Student: I'd like to start with the surface the binder covers. The target is a phage transcriptional regulator of the ArpU family, from Lentilactobacillus hilgardii, and the binder is a 71-residue minibinder. The target sequence is: MSTETINHQINQGATIKKAKQFLKEYDSWHLTTLRLRQASQIRVLSPVEEKQLAKASFECQVRQKTLDVMRETDDVSSLLADLLRWRYLCHWTVPKICQQLADKYQLGYLSERTYMRYQNHAILNFAILCPIDLLIQKN
The starting binder, our first template, is: QKLSSAEEAEELEKALIKEAEKAKEEGDKEKIQKIIIILFFILAFFKERGNRKEAKKAFRAFMKVKEIEYQ

Modelled complex:
């Protein structure tokens, strides 16, 4: 099975837009997990709160595990997964990410133009690998 | 149900592919999505434990069902 079959059937621009928003939502889910886990250390969570924690934990895990699967596919996918983790989960600046990618993957120099190309490819691959439906079909 | 062996996982993966094909014919997108999530977590389970052969099989099943959805 290859991602090539799916790539030919999707609207890549729309898919990237939807997946980018999905990645940006990590912060809200992550903060919810932190708040509820801190509360659980000092009191018993209500059934509603336990359901909220389970949902937020799932939302965090699905994003993290998709990046883990992506990272372990090959060297190019590993670079792309690092890019997404640093940008959307760690909130590193683009110049910082470019420096770290160049150092880790021995690229010498990574321009912001090349970074943007890599980012778009990374988001698309993330959407293909994510179990949540982020793919927008071609008309 | 937790996986107890690689053989049980492979049988489950094959059964889930067949269930997804049936769900596609019936237009049941919700069932296909549930199957995709199950296969994804089987894949993640094997990846976390370093079971590379089993993870590859789970990945193939996961991607097969995603492709079925887009047929």
């Amino acid at each position: 099975m290859s991602t090539e079959t799916i790539n030919h059937q999707i609207n890549q621009g729309a898919t990237i837009k939807k997946a980018k928003q999905f990645l940006k939502e990590y912060d809200s889910w992550h903060l919810t997990t932190l708040r509820l886990r801190q509360a659980s250390q000092i009191r018993v969570l209500s059934p509603v709160e336990e359901k909220q924690l389970a949902k937020a934990s799932f939302e965090c895990q699905v994003r993290q595990k998709t990046l883990d699967v992506m990272r372990e596919t090959d060297d190019v996918s590993s670079l792309l997964a690092d890019l997404l983790r640093w940008r959307y989960l760690c909130h590193w600046t683009v110049p910082k990410i470019c420096q770290q990618l160049a150092d880790k993957y021995q690229l010498g120099y990574l321009s912001e133009r090349t970074y943007m190309r890599y980012q778009n490819h990374a988001i698309l691959n993330f959407a293909i690998l994510c179990p949540i439906d982020l793919l927008i079909q071609k008309n | 149900q937790k996986l107890s062996s690689a053989e049980e996982a492979e049988e489950l993966e094959k059964a889930l592919i067949k269930e997804a094909e049936k769900a596609k014919e019936e237009g049941d997108k919700e069932k296909i999505q549930k199957i995709i999530i199950i296969l994804f977590f089987i894949l993640a389970f094997f990846k976390e434990r370093g079971n590379r052969k089993e993870a590859k099989k789970a990945f193939r099943a996961f991607m097969k069902v995603k492709e079925i959805e887009y047929q």
What does that surface look like?

Tutor: It has three parts. One is a helical stretch of the target from Phe58 to Glu72, where greasy Phe58, Val62 and Val69 sit among charged Lys65, Asp68 and Glu72. The second is the target's start, Met1 to Ile10. The third is its tail, from Ala127 through Pro131 and Asp133 to Gln137. The binder's helix 2 lies mostly along the first part, while its helix 3 and closing loop reach the other two. Keep in mind that both the structures and the rankings here are computed, by a model that scores predicted interfaces; nothing has been measured.

Student: The first mutation is F40Q, in the middle of helix 2. How does it fare?

Tutor: It ranks far lower, so the template stays. In the template, the binder's Phe40 packs against the target's Lys65, Thr66, Val69 and Pro131, more residues than any other helix 2 side chain touches. With Gln40 the model offers no placement reliable enough to read contacts from. A likely reason is that a polar side chain makes a poor substitute for a large aromatic one among these neighbours.

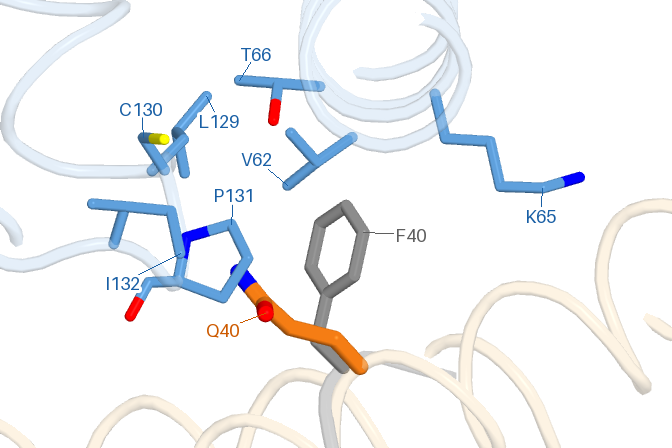
F40Q laid onto the earlier design's pose, with the old side chain gray, the new one orange and the target's residues blue, including Lys65, Thr66 and Pro131. These views use one predicted model apiece and draw its polar contacts as dashes; the text counts only contacts that most of the models share.

Student: The next round joins two mutations, L43W/Y70F, one on helix 2 and one in the closing loop. What happens?

Tutor: The pair ranks level with the template, which is kept. Leu43 packs on the target's Val69; Trp43 keeps that contact and adds Asp68. Tyr70's side chain hydrogen-bonds to Asp133 and to the backbone of Leu135. Phe70 has no hydroxyl and loses both bonds, but packs on Ile6, Gln9 and Ile10 as well as Leu135 and Gln137. Perhaps the greasy gains offset the lost polar ones, though the pair can't be split into separate effects.

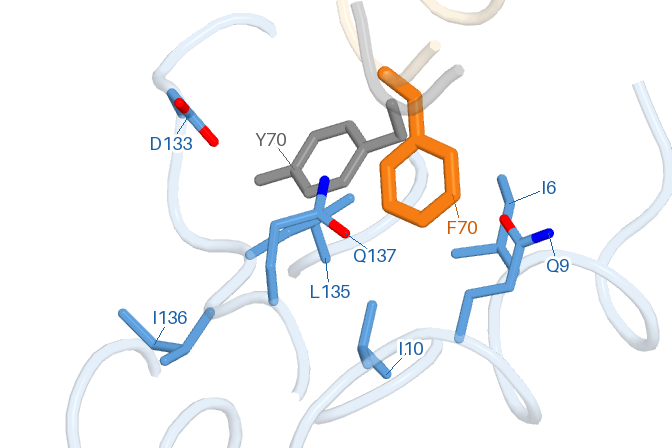
Close-up of Y70F beside the target's Ile6, Gln9, Asp133, Leu135 and Gln137.

Student: Now F40Y/E48R, both on helix 2. Tyrosine at least keeps the ring.

Tutor: This ranks far worse, and the template is unchanged. Before the change, Phe40 fills its greasy site and the binder's Glu48 forms a salt bridge with the target's Lys65. Afterwards neither new residue has a dependable modelled position. Arg48 would set positive charge against Lys65, and Tyr40 would bring a hydroxyl into a site that had none. Either could plausibly hurt, and this round can't say which does.

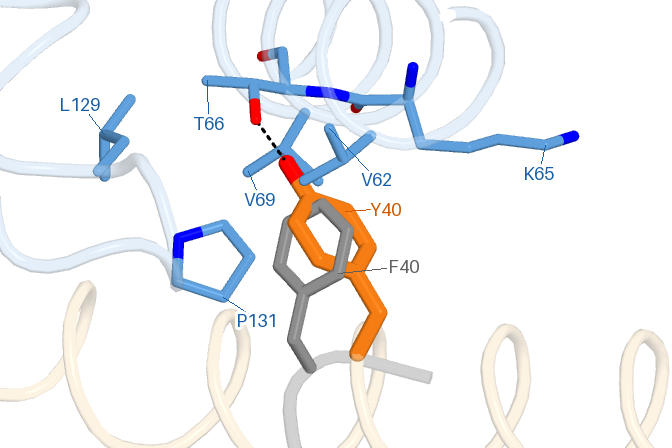
Close-up of F40Y near the target's Lys65, Thr66, Val69 and Pro131.

Student: Next is K31L/K47L, two lysines on helix 2 both turned into leucine.

Tutor: The pair ranks far higher and becomes the new template. Position 31 has no lasting contact with the target before or after. Lys47 only grazes the target's Glu72, whereas Leu47 packs on both Val69 and Glu72. Elsewhere, the binder's Arg52 gains a salt bridge with Glu72, Tyr70's backbone gains a hydrogen bond to Gln9, and Glu67 lets go of Met1. Leucine's greasy side chain probably suits Val69 better than lysine's charged end does, but the two mutations were never tested apart, so the credit stays shared.

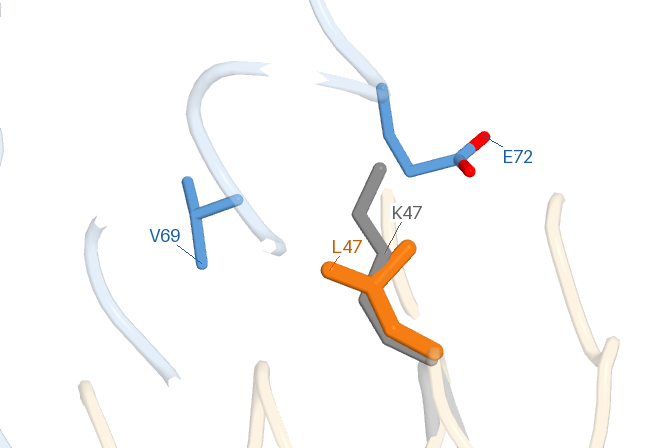
Close-up of K47L against the target's Val69 and Glu72.

Student: On that template, E67K swaps a negative charge for a positive one on helix 3.

Tutor: It ranks better, and it is carried forward. Glu67 packs on the target's Thr5; Lys67 packs on Ile6 instead. Nearby, the binder's Lys66 now also packs on Ile128, and Glu69 no longer sits close to the like-charged Asp133. Having less negative charge at this end of the binder may be what helps.

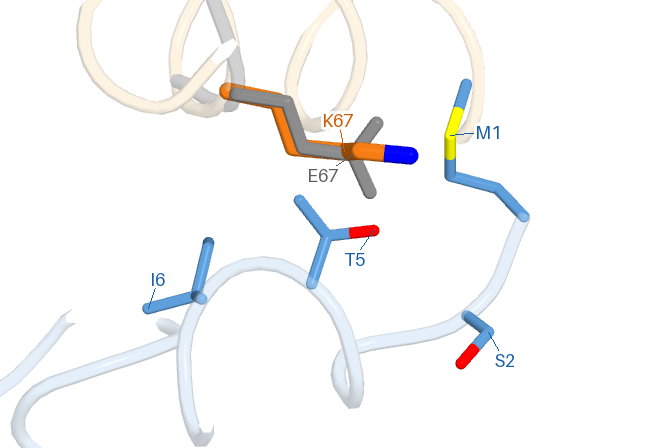
Close-up of E67K near the target's Met1, Thr5 and Ile6.

Student: I37Q puts a polar side chain on helix 2. What does it do?

Tutor: It ranks lower, so the template holds. Ile37 packs on the target's Phe58, while Gln37 leaves Phe58 and touches Pro131. The binder's Phe62 loses its own contact with Pro131, and Tyr70's backbone loses its bond to Gln9. A polar side chain is probably a weaker partner for this greasy patch.

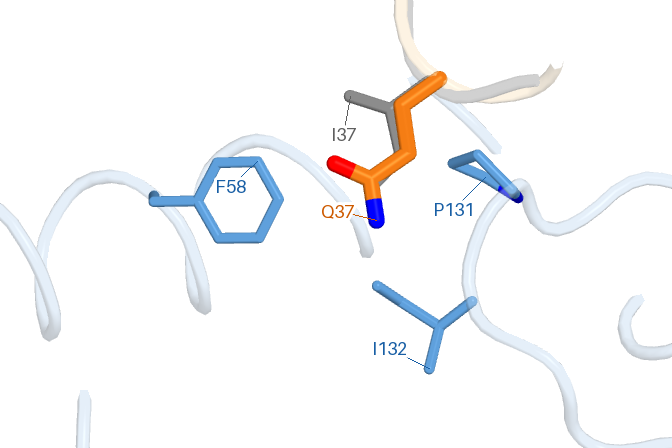
Close-up of I37Q beside the target's Phe58 and Pro131.

Student: Then F41Y/E48F, which adds a hydroxyl at one helix 2 position and removes a charge at another.

Tutor: The pair ranks far lower, and the template stays. Phe41 packs on the target's Phe58 and Lys65; Tyr41 keeps only a faint touch on Lys65. Phe48 gives up the salt bridge with Lys65 but packs on Lys65, Asp68 and Glu72. Meanwhile the binder's Leu43 loses Val69, and Met63 picks up Ile6 and Ile128. One reading is that a greasy ring among charged residues doesn't repay a lost salt bridge, but the damage can't be assigned to either mutation.

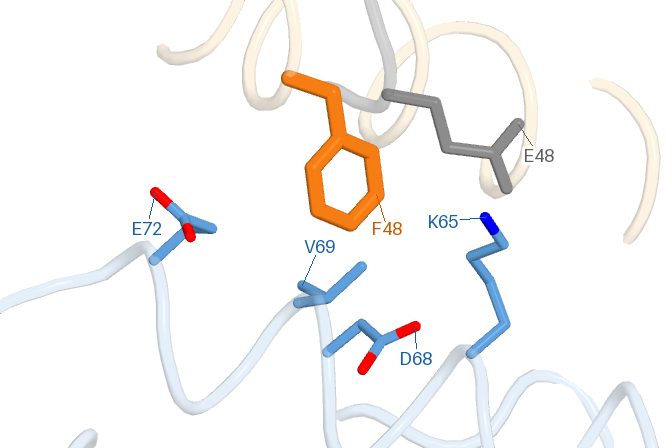
Close-up of E48F among the target's Lys65, Asp68, Val69 and Glu72.

Student: A44V/K67V places valine on helix 2 and again on helix 3. The outcome?

Tutor: It ranks higher, and becomes the template. Position 44 packs on the target's Lys65 both before and after, now with a larger side chain. Lys67 packs on Ile6; Val67 packs on Ile6 and Met1. Lys66's side chain gains a hydrogen bond to the backbone of Ala127 but stops packing on Ile128. There are costs too: Phe41 loses Lys65, and Glu48 now sits near the like-charged Asp68. A greasy side chain plausibly suits Met1 and Ile6, though the pair shares the credit.

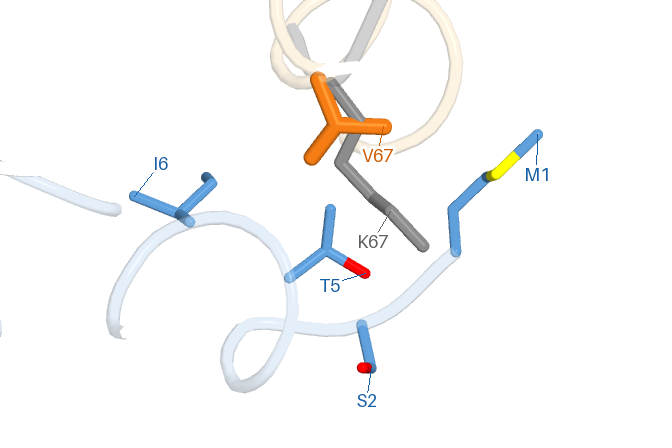
Close-up of K67V with the target's Met1, Thr5 and Ile6.

Student: I37K/K66R comes next, with a lysine on helix 2 and an arginine on helix 3.

Tutor: That ranks worse, and the template is kept. Lys37 swaps the target's Phe58 for Pro131, just as Gln37 did. Lys66's side chain bonds to the backbones of Ala127, Ile128 and Cys130; Arg66 keeps the last two and packs on Ile6 and Leu135. The binder's Ile36 also loses Pro131, Phe41 loses Phe58, and Glu69 moves close to Asp133. The loss of greasy contact around Phe58 may matter most, but the pair leaves that open.

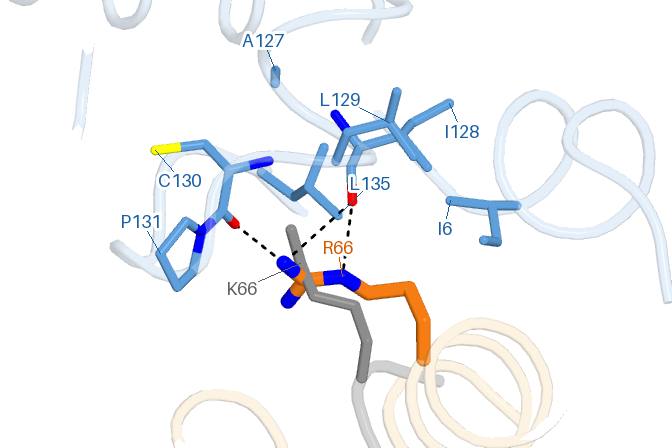
Close-up of K66R near the target's Ile6, Ala127, Ile128, Cys130 and Leu135.

Student: Back to position 40 with F40L, which is greasy but has no ring.

Tutor: It ranks far lower, and the template stands. Phe40 still packs on the target's Lys65, Thr66, Val69 and Pro131 in the template, and Leu40 gets no trustworthy placement. Being greasy is evidently not enough in the model; the size or flatness of the ring probably counts.

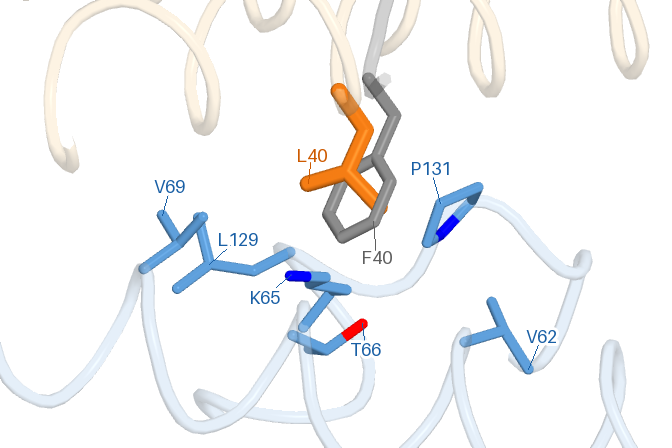
Close-up of F40L near the target's Lys65, Thr66, Val69 and Pro131.

Student: And F40V, with a smaller greasy side chain at the same spot?

Tutor: It also ranks far worse, leaving the template as it was. Valine is shorter still than leucine, so it would probably fill even less of the space Phe40 takes up against those four target residues. Again, no reliable pose shows what it touches.

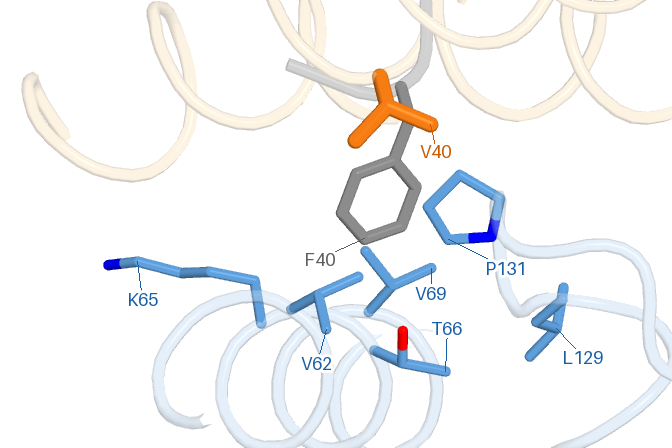
Close-up of F40V near the target's Lys65, Thr66, Val69 and Pro131.

Student: The next round keeps that valine and adds a bigger ring on helix 3: F40V/F62W.

Tutor: This ranks far lower, with no change of template. Phe62 packs on the target's Leu129 and Pro131, but neither Trp62 nor Val40 has a pose worth reading. Since F40V alone already ranks far lower, the round says little about tryptophan at 62, except that it brings no visible rescue.

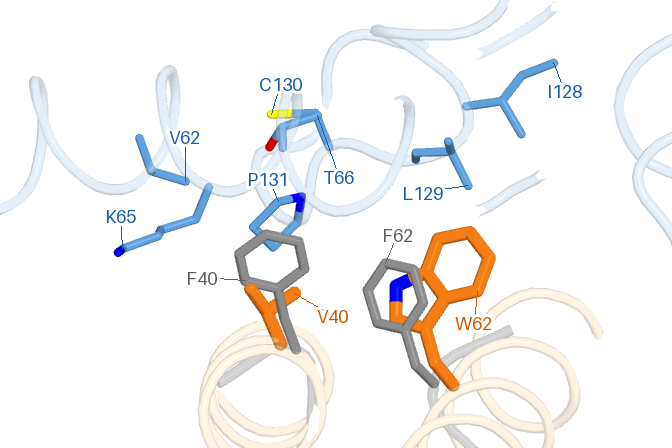
F40V/F62W laid onto the earlier design's pose, near the target's Lys65, Thr66, Leu129 and Pro131.

Student: L43I changes only the branching of a helix 2 side chain. Does that register?

Tutor: Yes, it ranks lower, and the template remains. Both Leu43 and Ile43 pack on the target's Val69, so the direct contact doesn't explain the drop. Around it, the binder's Phe62 loses Pro131, Tyr70 stops packing on Gln9, and Glu69 comes near Asp133, while Phe59 gains Val69. The different shape may shift how the helix settles, but that is a tentative reading.

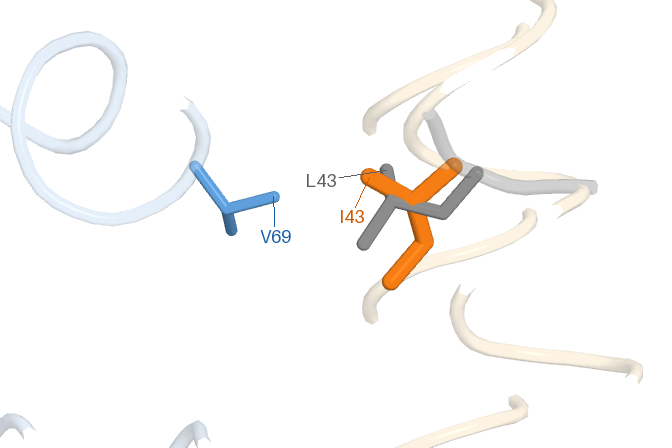
Close-up of L43I against the target's Val69.

Student: L47E/F62W puts an acid on helix 2 and tryptophan on helix 3.

Tutor: It ranks far worse, and the template is unchanged. Leu47 packs on the target's Val69 and Glu72, and Phe62 on Leu129 and Pro131; neither replacement is placed with confidence. Glu47 would bring negative charge towards Glu72, a likely source of trouble, yet Trp62 may share the blame.

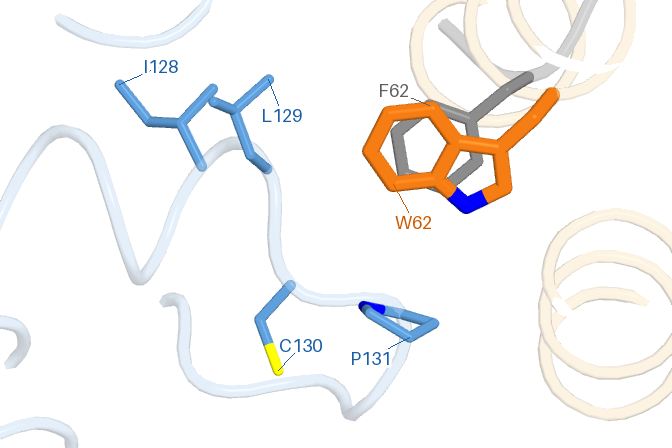
Close-up of F62W near the target's Ile128, Leu129, Cys130 and Pro131.

Student: Y70R trades an aromatic ring for a positive charge in the closing loop.

Tutor: It ranks about equal, so the template stays. Tyr70 packs on the target's Gln9, Ile10, Leu135 and Gln137, and its backbone bonds to Gln9. Arg70 gives up Gln9 and Ile10, keeps Leu135 and Gln137, and gains a salt bridge with Asp133 and a hydrogen bond to Gln137. Charge pairing seems to make up for the lost packing.

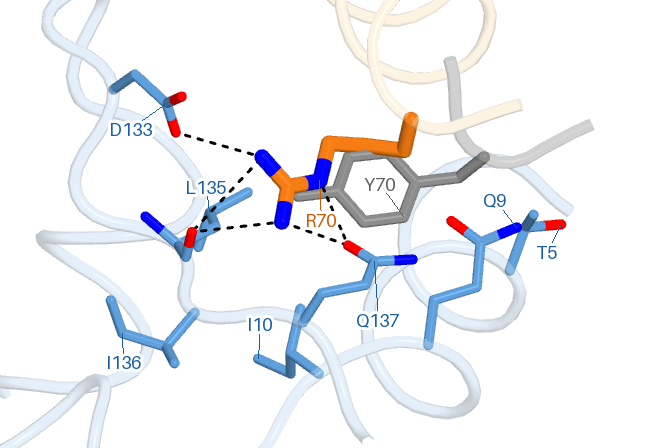
Close-up of Y70R beside the target's Gln9, Ile10, Asp133, Leu135 and Gln137.

Student: F59V/E69D shortens two side chains, one on helix 3 and one in the loop.

Tutor: The pair ranks lower, and the template is kept. Phe59 packs on the target's Leu129, while Val59 makes no lasting contact, probably because it is too small. Asp69 sits close to the like-charged Asp133, where Glu69 only brushed Gln137. Both changes look unhelpful, and their shares can't be separated.

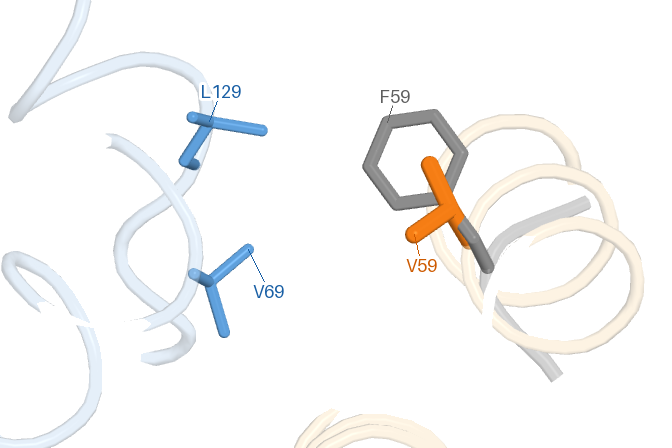
Close-up of F59V near the target's Val69 and Leu129.

Student: What about Q33M/L43I, both on helix 2?

Tutor: It ranks worse, and the template stands. Gln33 only skims the target's Pro131 and Asp133; Met33 packs on Asp133, a charged partner that offers a greasy side chain little. Ile43 keeps Val69, yet Phe62 again loses Pro131. L43I alone also ranks lower, so Met33 at least doesn't make up for it.

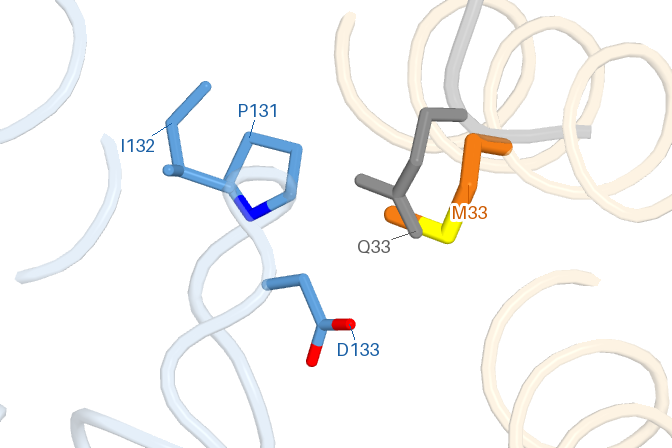
Close-up of Q33M near the target's Pro131, Ile132 and Asp133.

Student: Which design is the best overall, then?

Tutor: The one carrying K31L, A44V, K47L and E67V, which ranks far higher than the start. Its sequence is: QKLSSAEEAEELEKALIKEAEKAKEEGDKELIQKIIIILFFILVFFLERGNRKEAKKAFRAFMKVKVIEYQ

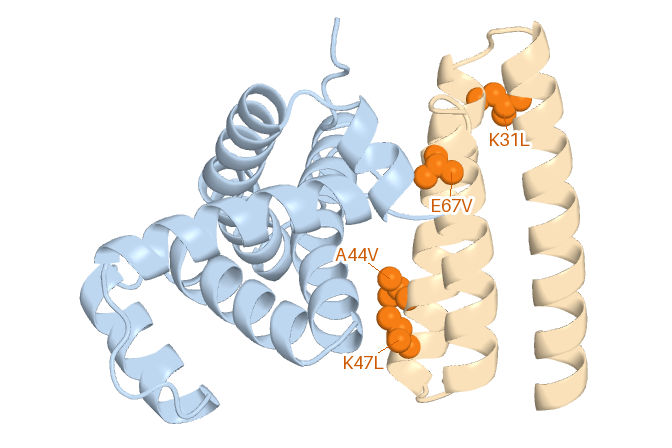
The whole final complex, target pale blue and binder pale orange, with the side chains that differ from the start as orange spheres.

Student: So what does this target want from a binder?

Tutor: Above all, the predictions favor phenylalanine at 40, against the target's Lys65, Thr66, Val69 and Pro131. Glutamine, leucine and valine each rank far lower there, and tyrosine does too, though only alongside E48R.

Around it, helix 2 needs greasy side chains of the right shape. Leucine at 43 outranks isoleucine, while tryptophan holds level when paired with Y70F. Isoleucine at 37 suits Phe58 better than glutamine, and probably better than lysine. Leucine at 47 suits Val69, and valine at 44 is favored, though each arrived with a partner. Glutamate at 48 can pair with Lys65, and both rounds that replace it rank far lower, each with a second mutation.

On helix 3, phenylalanine at 59 and 62 covers Leu129 and Pro131, with alternatives tried only in pairs. Lysine at 66 reaches the backbone of the target's tail. At 67, lysine outranks glutamate, and valine, paired with A44V, ranks higher still beside Met1 and Ile6. Position 70 is forgiving: tyrosine and arginine rank level, as does phenylalanine within its pair.

What to avoid is a polar or undersized side chain at 40, a polar one facing Phe58, and, more tentatively, extra negative charge near Glu72 or Asp133.